# Engineering a minibinder against FlgN

The target is the FlgN protein of Alphaproteobacteria.

Target sequence: MDGLTPLERELLGYVEQLTEASKASARELAASGQDRRTELDGLRGSMIALLRSQLSLVEALNGWMQDGPDTTQAPSKLKDSLSLALEAQKRLGTR

Starting binder sequence: MSMVEEIKELIKKQIKQARELMKEMAKGKPGEVNALIKEIIESQIETSKKLKKILEEFIEEEEEEEEEE

Computed backbone of the complex, before any changes:
């Protein structure tokens, strides 16, 4: 448990910063309303889904570290993480 | 290096890691899950760094006013 504390803290910090930066970027891109919006929307949507996948994965790790093998939240958050990553793949691949 | 290709590789890695973690949790062997968690945390940090740089390049390329005097 303690062996994950420094890495976990660093990961949570990066994910939080990235989530806030992505929200700000999404607002600015949506406000742009330009011709390149369709191209950027596909790429932006993929990155947002990937960021949400990372957040769900971190939440699953937190559940596992708090409750251990008895957790029911970690498997649920992992399923969410996989679904979001697959969504990111679809958004990037279909363009 | 293409941003699209880099994001695609990051997505593939994310999918693989989520699937591996799910399989290890289903086995019910906590020691193997804990070992995988460390690998995944390091990978998530790397992915976050790359995504942050890509997002900054998106914004700076189009919205930042060029180079300063």

Every structure and every statement about binding here comes from computation rather than measurement.

## Contacts along the two binder helices

The first mutant has threonine in place of Val33 and valine in place of Ile37, both in binder helix 2. Computed binding is about level with that of the starting design. Val33 rests against the target's Trp64, whereas threonine only grazes it, and the hydrogen bond from binder Asn34 to that ring disappears. The shorter residue 37 still meets FlgN's Leu61 and Trp64 and adds Met65, so gains may offset losses. The starting design remains the template, the best design so far and the one on which the next mutant is built.

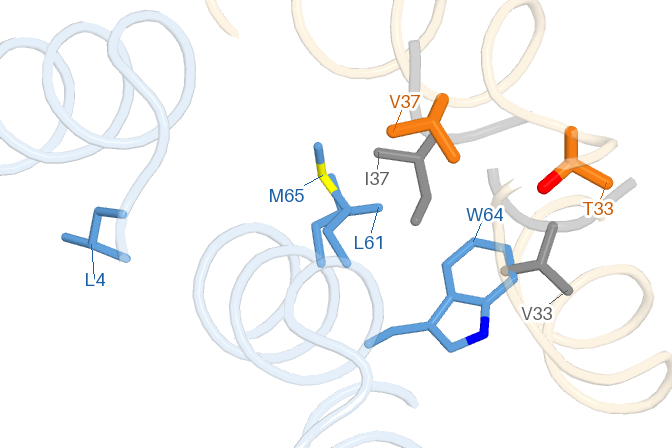
Threonine in place of Val33 and valine in place of Ile37 near FlgN's Leu61, Trp64 and Met65, with old side chains gray, new ones orange and target residues blue. Dashes in these pictures mark polar contacts in a single prediction; the text goes by what most predictions agree on, which may be fewer bonds.

With isoleucine in place of Arg19 in helix 1 and valine in place of Lys52 in helix 2, predicted affinity falls sharply. In the template, Arg19 lies against the target's Leu82 and Lys52 brushes its Leu18. The mutant cannot be placed reliably on FlgN, so there are no new contacts to interpret. Both changes trade a long, charged side chain for a β-branched one, which may suit these helices less well. Neither is kept.

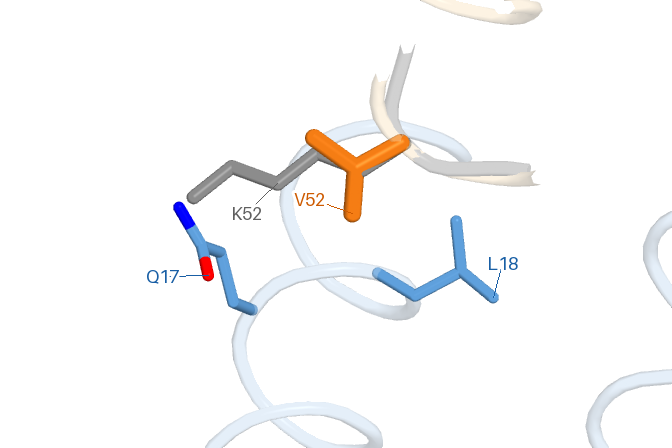
Valine in place of Lys52, beside the target's Gln17 and Leu18.

Isoleucine in place of Met3, at the start of helix 1, leaves the ranking essentially unchanged. Methionine has no consistent partner on the target, and isoleucine only just reaches FlgN's Leu43. The position seems too peripheral for this exchange to matter, and the template keeps Met3.

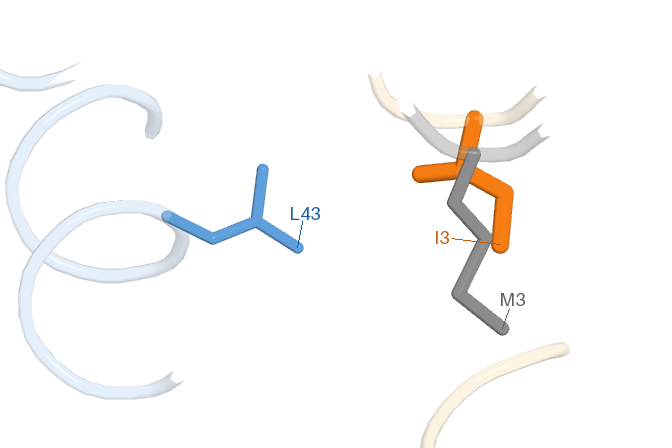
Isoleucine in place of Met3, with the target's Leu43.

## The surfaces around FlgN's Leu78 and Arg44

The next mutant combines valine in place of Ala18 in helix 1 with methionine in place of Phe58 in helix 2, and computed binding goes up by a large margin. Alanine reaches only the target's Leu82, while valine also meets Leu78 and Ser81, plausibly filling spare room on a largely nonpolar surface. Methionine retains the phenyl ring's contacts with FlgN's Leu43 and Met47, and its flexible chain also lies along Arg44. The gain cannot be assigned to either change alone, and both enter the template.

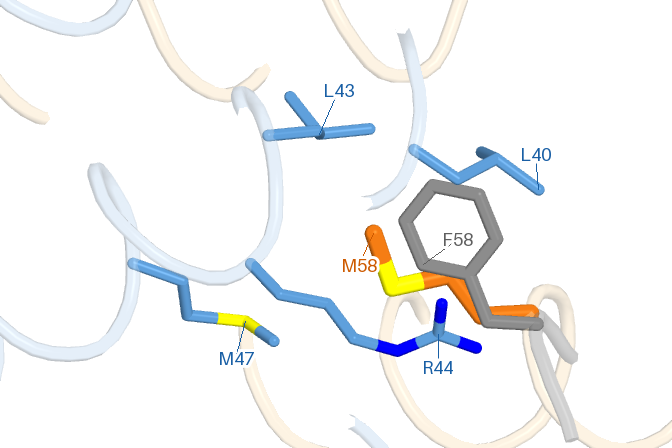
Methionine in place of Phe58, among the target's Leu40, Leu43, Arg44 and Met47.

Putting tryptophan in place of Ile40 and valine in place of Met58, both in helix 2, gives a mutant that ranks far lower than this new template. Residue 40 merely exchanges a glancing contact with the target's Leu57 for one with Leu61. Valine at 58 loses FlgN's Leu43 and only skims Arg44 and Met47. It is probably too short for the site, although the bulky tryptophan may also contribute. Both changes are dropped.

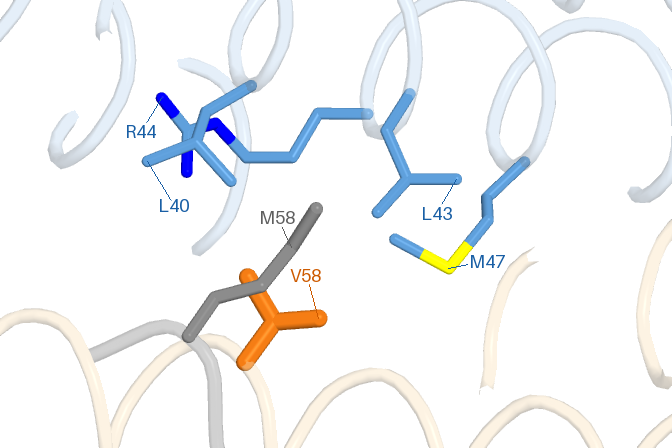
Valine in place of Met58, with FlgN's Leu40, Leu43, Arg44 and Met47.

Tryptophan in place of Met22, in helix 1, is predicted to weaken binding greatly. Methionine spans the target's Leu78 and Leu82; the indole keeps Leu78 but meets Lys79 instead of Leu82. Binder Arg19 loses its own contact with that leucine too. A broad, rigid ring apparently cannot settle where a slender chain does, so Met22 stays.

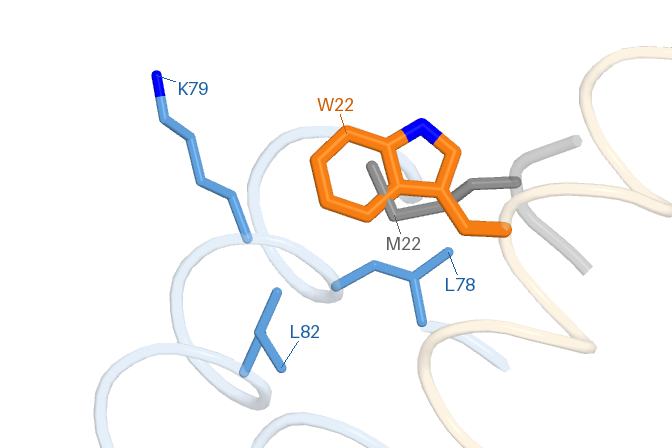
Tryptophan in place of Met22, near the target's Leu78, Lys79 and Leu82.

## The middle of the interface

When methionine in place of Gln14 in helix 1 is paired with valine in place of Lys52 in helix 2, predicted affinity falls. Glutamine lies against FlgN's Leu50, Ser53 and Ala85 and forms a hydrogen bond to the serine. Methionine keeps these neighbors and adds the target's Gln54 and Leu57, but that bond is lost, as is a backbone hydrogen bond between binder Gln44 and target Gln54. Residue 52 touches FlgN's Leu18 before and after. Wider contact may fail to repay the lost hydrogen bonds, though the valine could share the blame. The template stands.

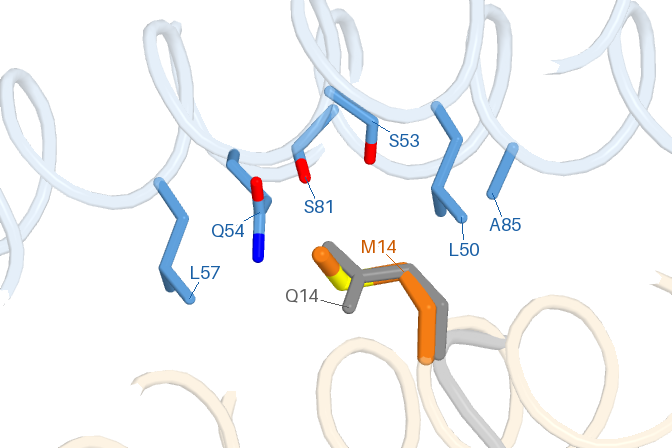
Methionine in place of Gln14, with the target's Leu50, Ser53, Gln54, Leu57 and Ala85.

A mutant with alanine in place of Val18 and alanine in place of Glu42 ranks lower. Residue 18 gives up the target's Leu78 and Ser81 and again touches only Leu82. Glu42, in helix 2, has just a faint contact with FlgN's Leu7 to lose. The smaller side chain at 18 is therefore the likelier cause, although the removal of a charge is not tested separately. Val18 and Glu42 are retained.

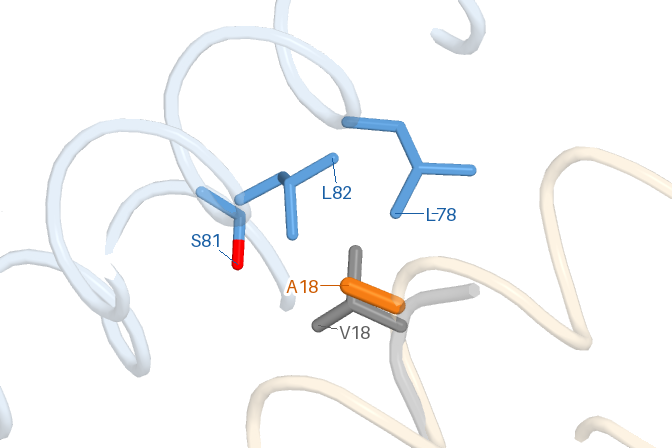
Alanine in place of Val18, facing FlgN's Leu78, Ser81 and Leu82.

## The end near FlgN's Leu92 and Arg44

Glutamate in place of Lys8, early in helix 1, makes computed binding go up. Either side chain leans on the target's Leu92, and no contact shifts elsewhere, so the contacts do not explain the gain. A negative charge might be better suited to a region that includes FlgN's Arg95, but no salt bridge from Glu8 appears. The change joins the template.

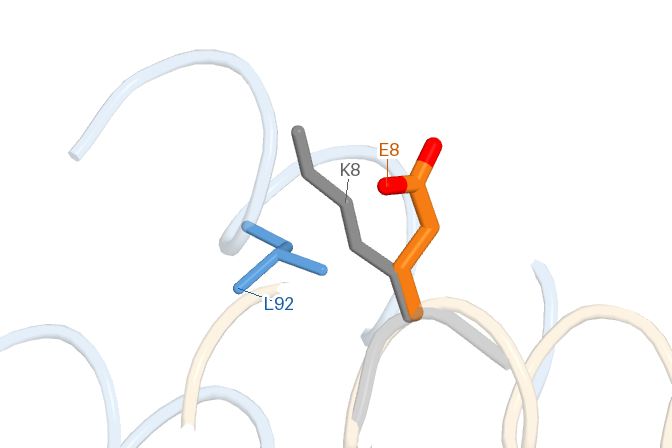
Glutamate in place of Lys8, beside the target's Leu92.

Predicted affinity falls with leucine in place of Met58. In the template, methionine lies against FlgN's Leu43 and Arg44, whereas leucine makes only light contact with its Leu40 and Met47. A salt bridge between binder Glu62 and target Arg44 also disappears. Since both side chains are nonpolar and similar in size, the reach of an unbranched chain seems to be what counts, and Met58 is kept.

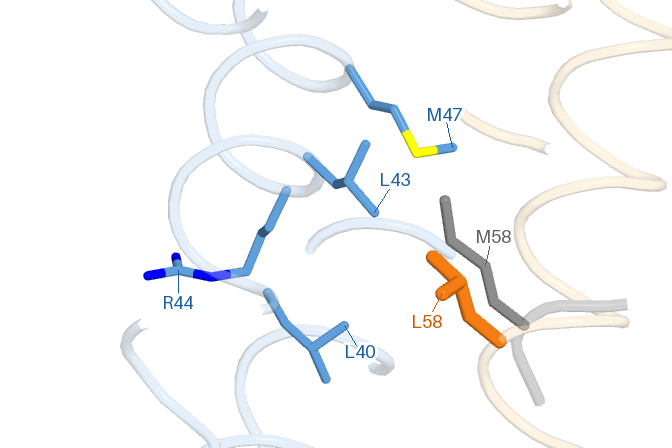
Leucine in place of Met58, among the target's Leu40, Leu43, Arg44 and Met47.

## The patch around FlgN's Trp64

With glutamate in place of Lys12 in helix 1 and threonine in place of Val33, computed binding goes down. Residue 12 hardly reaches the target's Gln89 in either form. Thr33 no longer holds against FlgN's Trp64, binder Asn34 loses its hydrogen bond to that residue, and binder Pro30 parts from target Pro69. These losses cluster around position 33, though an effect of the charge reversal cannot be excluded. Neither change is carried forward.

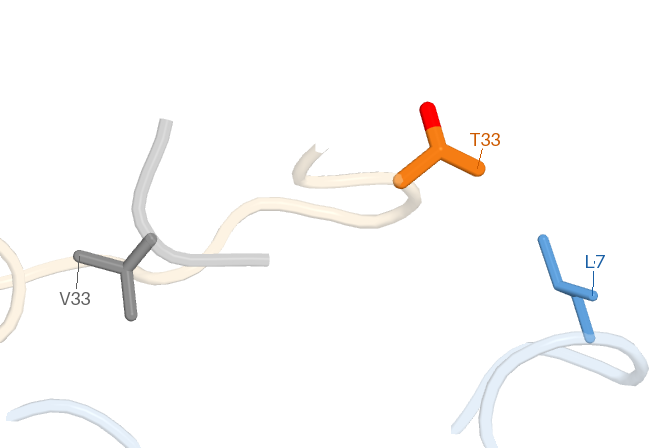
Threonine in place of Val33, with the old binder overlaid on the new pose and the target's Leu7 shown.

Valine in place of Ile37, together with glutamine in place of Lys52, is predicted to weaken binding. Glutamine preserves the contact with FlgN's Leu18. Valine, a carbon shorter than isoleucine, keeps the target's Leu61 but loses Trp64, and the links from binder Pro30 to target Pro69 and from binder Asn34 to target Trp64 break again. This suggests a loosened patch, without isolating the cause. The template is unchanged.

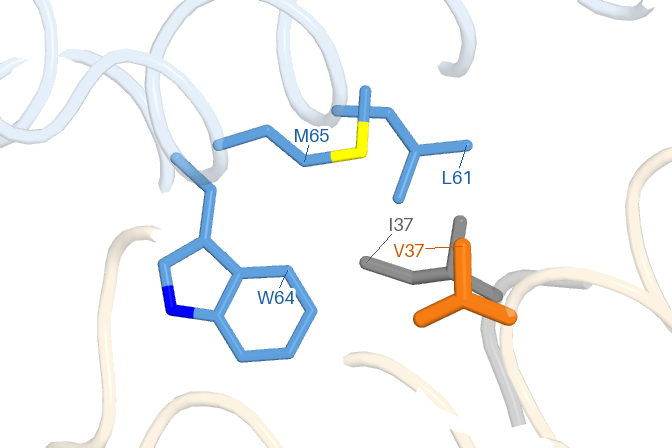
Valine in place of Ile37, near the target's Leu61, Trp64 and Met65.

On its own, threonine in place of Val33 ranks lower than the template. Residue 33 leaves FlgN's Trp64, and the same Pro30 and Asn34 interactions vanish, while binder Leu21 and Met25 pick up contacts. Threonine has valine's shape but carries a hydroxyl instead of a methyl group, probably a poorer partner for the ring. The first mutant tolerated it alongside Val37, so its cost appears to depend on the surrounding sequence. Val33 stays.

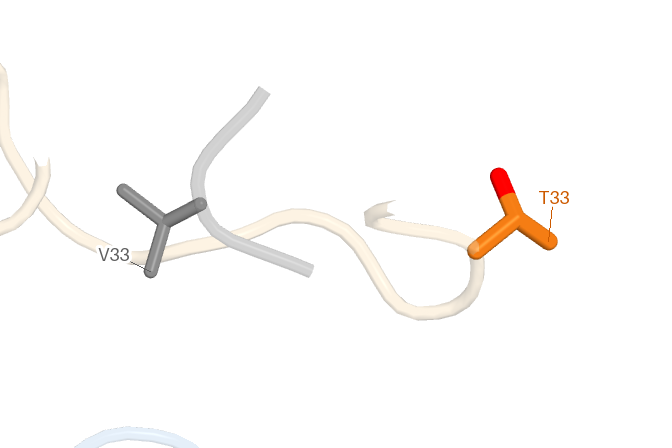
Threonine in place of Val33, with the old binder superimposed on the new pose and no target residue near enough to draw.

## The ends of helix 1 and the start of helix 2

Histidine in place of Ile7, in helix 1, accompanies valine in place of Ile37, and predicted affinity falls. Ile7 sits against the target's Leu43 and Leu92. Histidine adds FlgN's Ser46, Met47 and Leu50, with hydrogen bonds to the serine and to the methionine backbone. Yet binder Val4, Ile11 and Gln14 lose their packing with target Leu43, Leu50 and Ser53, respectively, and Val37 again misses the target's Trp64. The histidine may be gaining contacts at its neighbors' expense. Both changes are set aside.

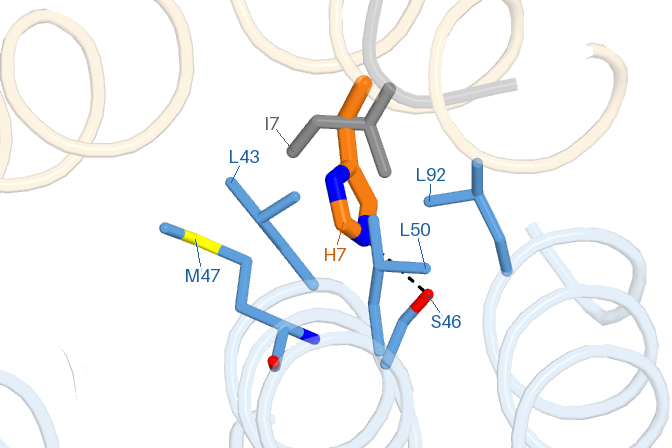
Histidine in place of Ile7, among FlgN's Leu43, Ser46, Met47, Leu50 and Leu92.

Phenylalanine in place of Met25, late in helix 1, sends computed binding down. Both residues meet the target's Trp64, Ala74 and Leu78, and binder Met22 even gains a contact with FlgN's Leu82, so the contacts offer no explanation. A rigid ring may simply fit less comfortably. The template keeps methionine.

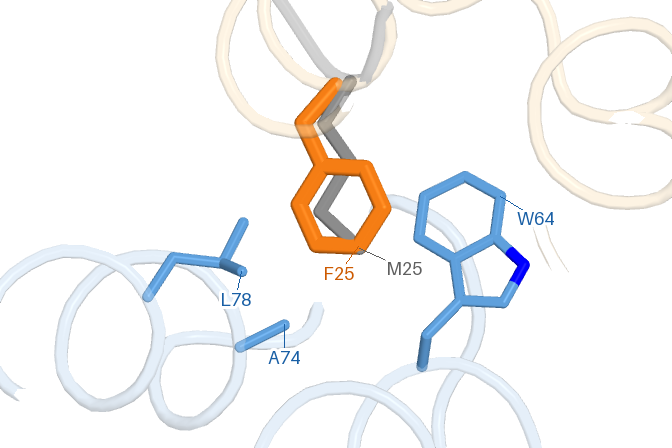
Phenylalanine in place of Met25, with the target's Trp64, Ala74 and Leu78.

A mutant carrying histidine in place of Ile7 and threonine in place of Val33 ranks far lower. Histidine makes the same hydrogen bonds to FlgN's Ser46 and Met47, with the same losses along helix 1. Thr33 remains against the target's Trp64 this time. Placing polar groups in nonpolar sites at both ends of the interface may compound the cost, although the contacts do not account for its size. Neither change is adopted.

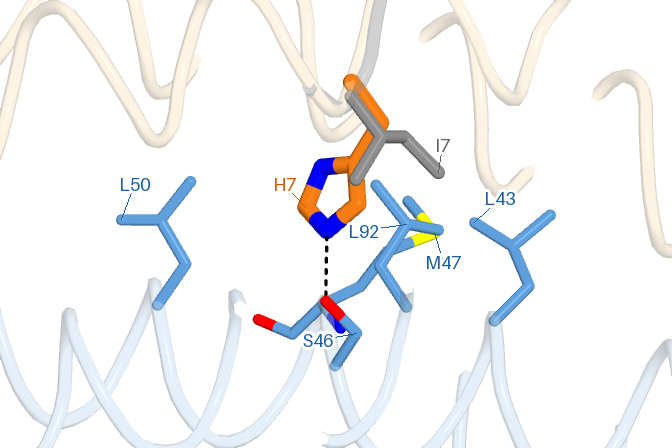
Histidine in place of Ile7, shown with the target's Leu43, Ser46, Met47, Leu50 and Leu92.

## The whole interface

The best design has glutamate in place of Lys8, valine in place of Ala18 and methionine in place of Phe58, and its predicted affinity is far above that of the start.

Final sequence: MSMVEEIEELIKKQIKQVRELMKEMAKGKPGEVNALIKEIIESQIETSKKLKKILEEMIEEEEEEEEEE

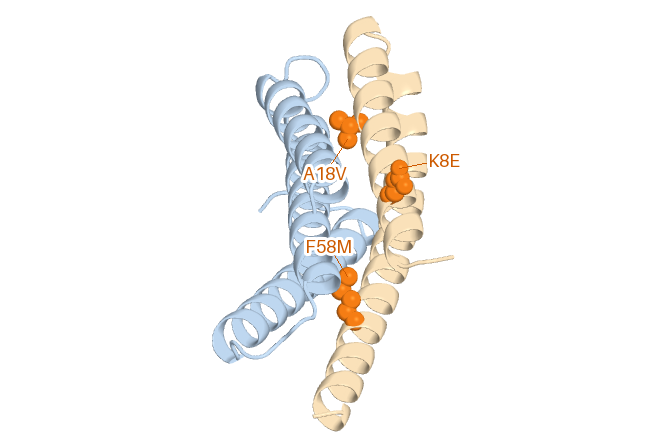
The complete complex, with FlgN pale blue, the binder pale orange and its changed side chains, Glu8, Val18 and Met58, as orange spheres.

The predictions favor a binder whose two helices present a long, mostly aliphatic face to FlgN. On helix 1, Ile7, Ile11 and Ile15 cover a surface that includes the target's Leu43, Leu50, Leu86 and Leu92. Valine at 18 and flexible methionines at 22 and 25 gather around the target's Leu78, and position 8 does better with glutamate than with lysine.

On helix 2, the favored design holds FlgN's Trp64 with nonpolar Pro30, Val33 and Ile37 and a hydrogen bond from Asn34. Binder Ile41, Ile45, Leu51 and Leu55 continue the nonpolar face, although no mutant tests them. Unbranched Met58 reaches the target's Leu43 and Arg44, beside the salt bridge from binder Glu62. The center has polar pairings, with binder Gln14 bonded to target Ser53, and binder Gln44 and Ser48 to target Gln54.

The predictions argue against tryptophan at 22, phenylalanine at 25, threonine at 33 and leucine at 58. On the weaker evidence of paired changes, they also discourage histidine at 7, methionine at 14, shorter side chains at 18, 37 or 58, β-branched ones at 19 or 52, and tryptophan at 40. Overall, they favor side chains that fit their own site while leaving neighboring contacts intact.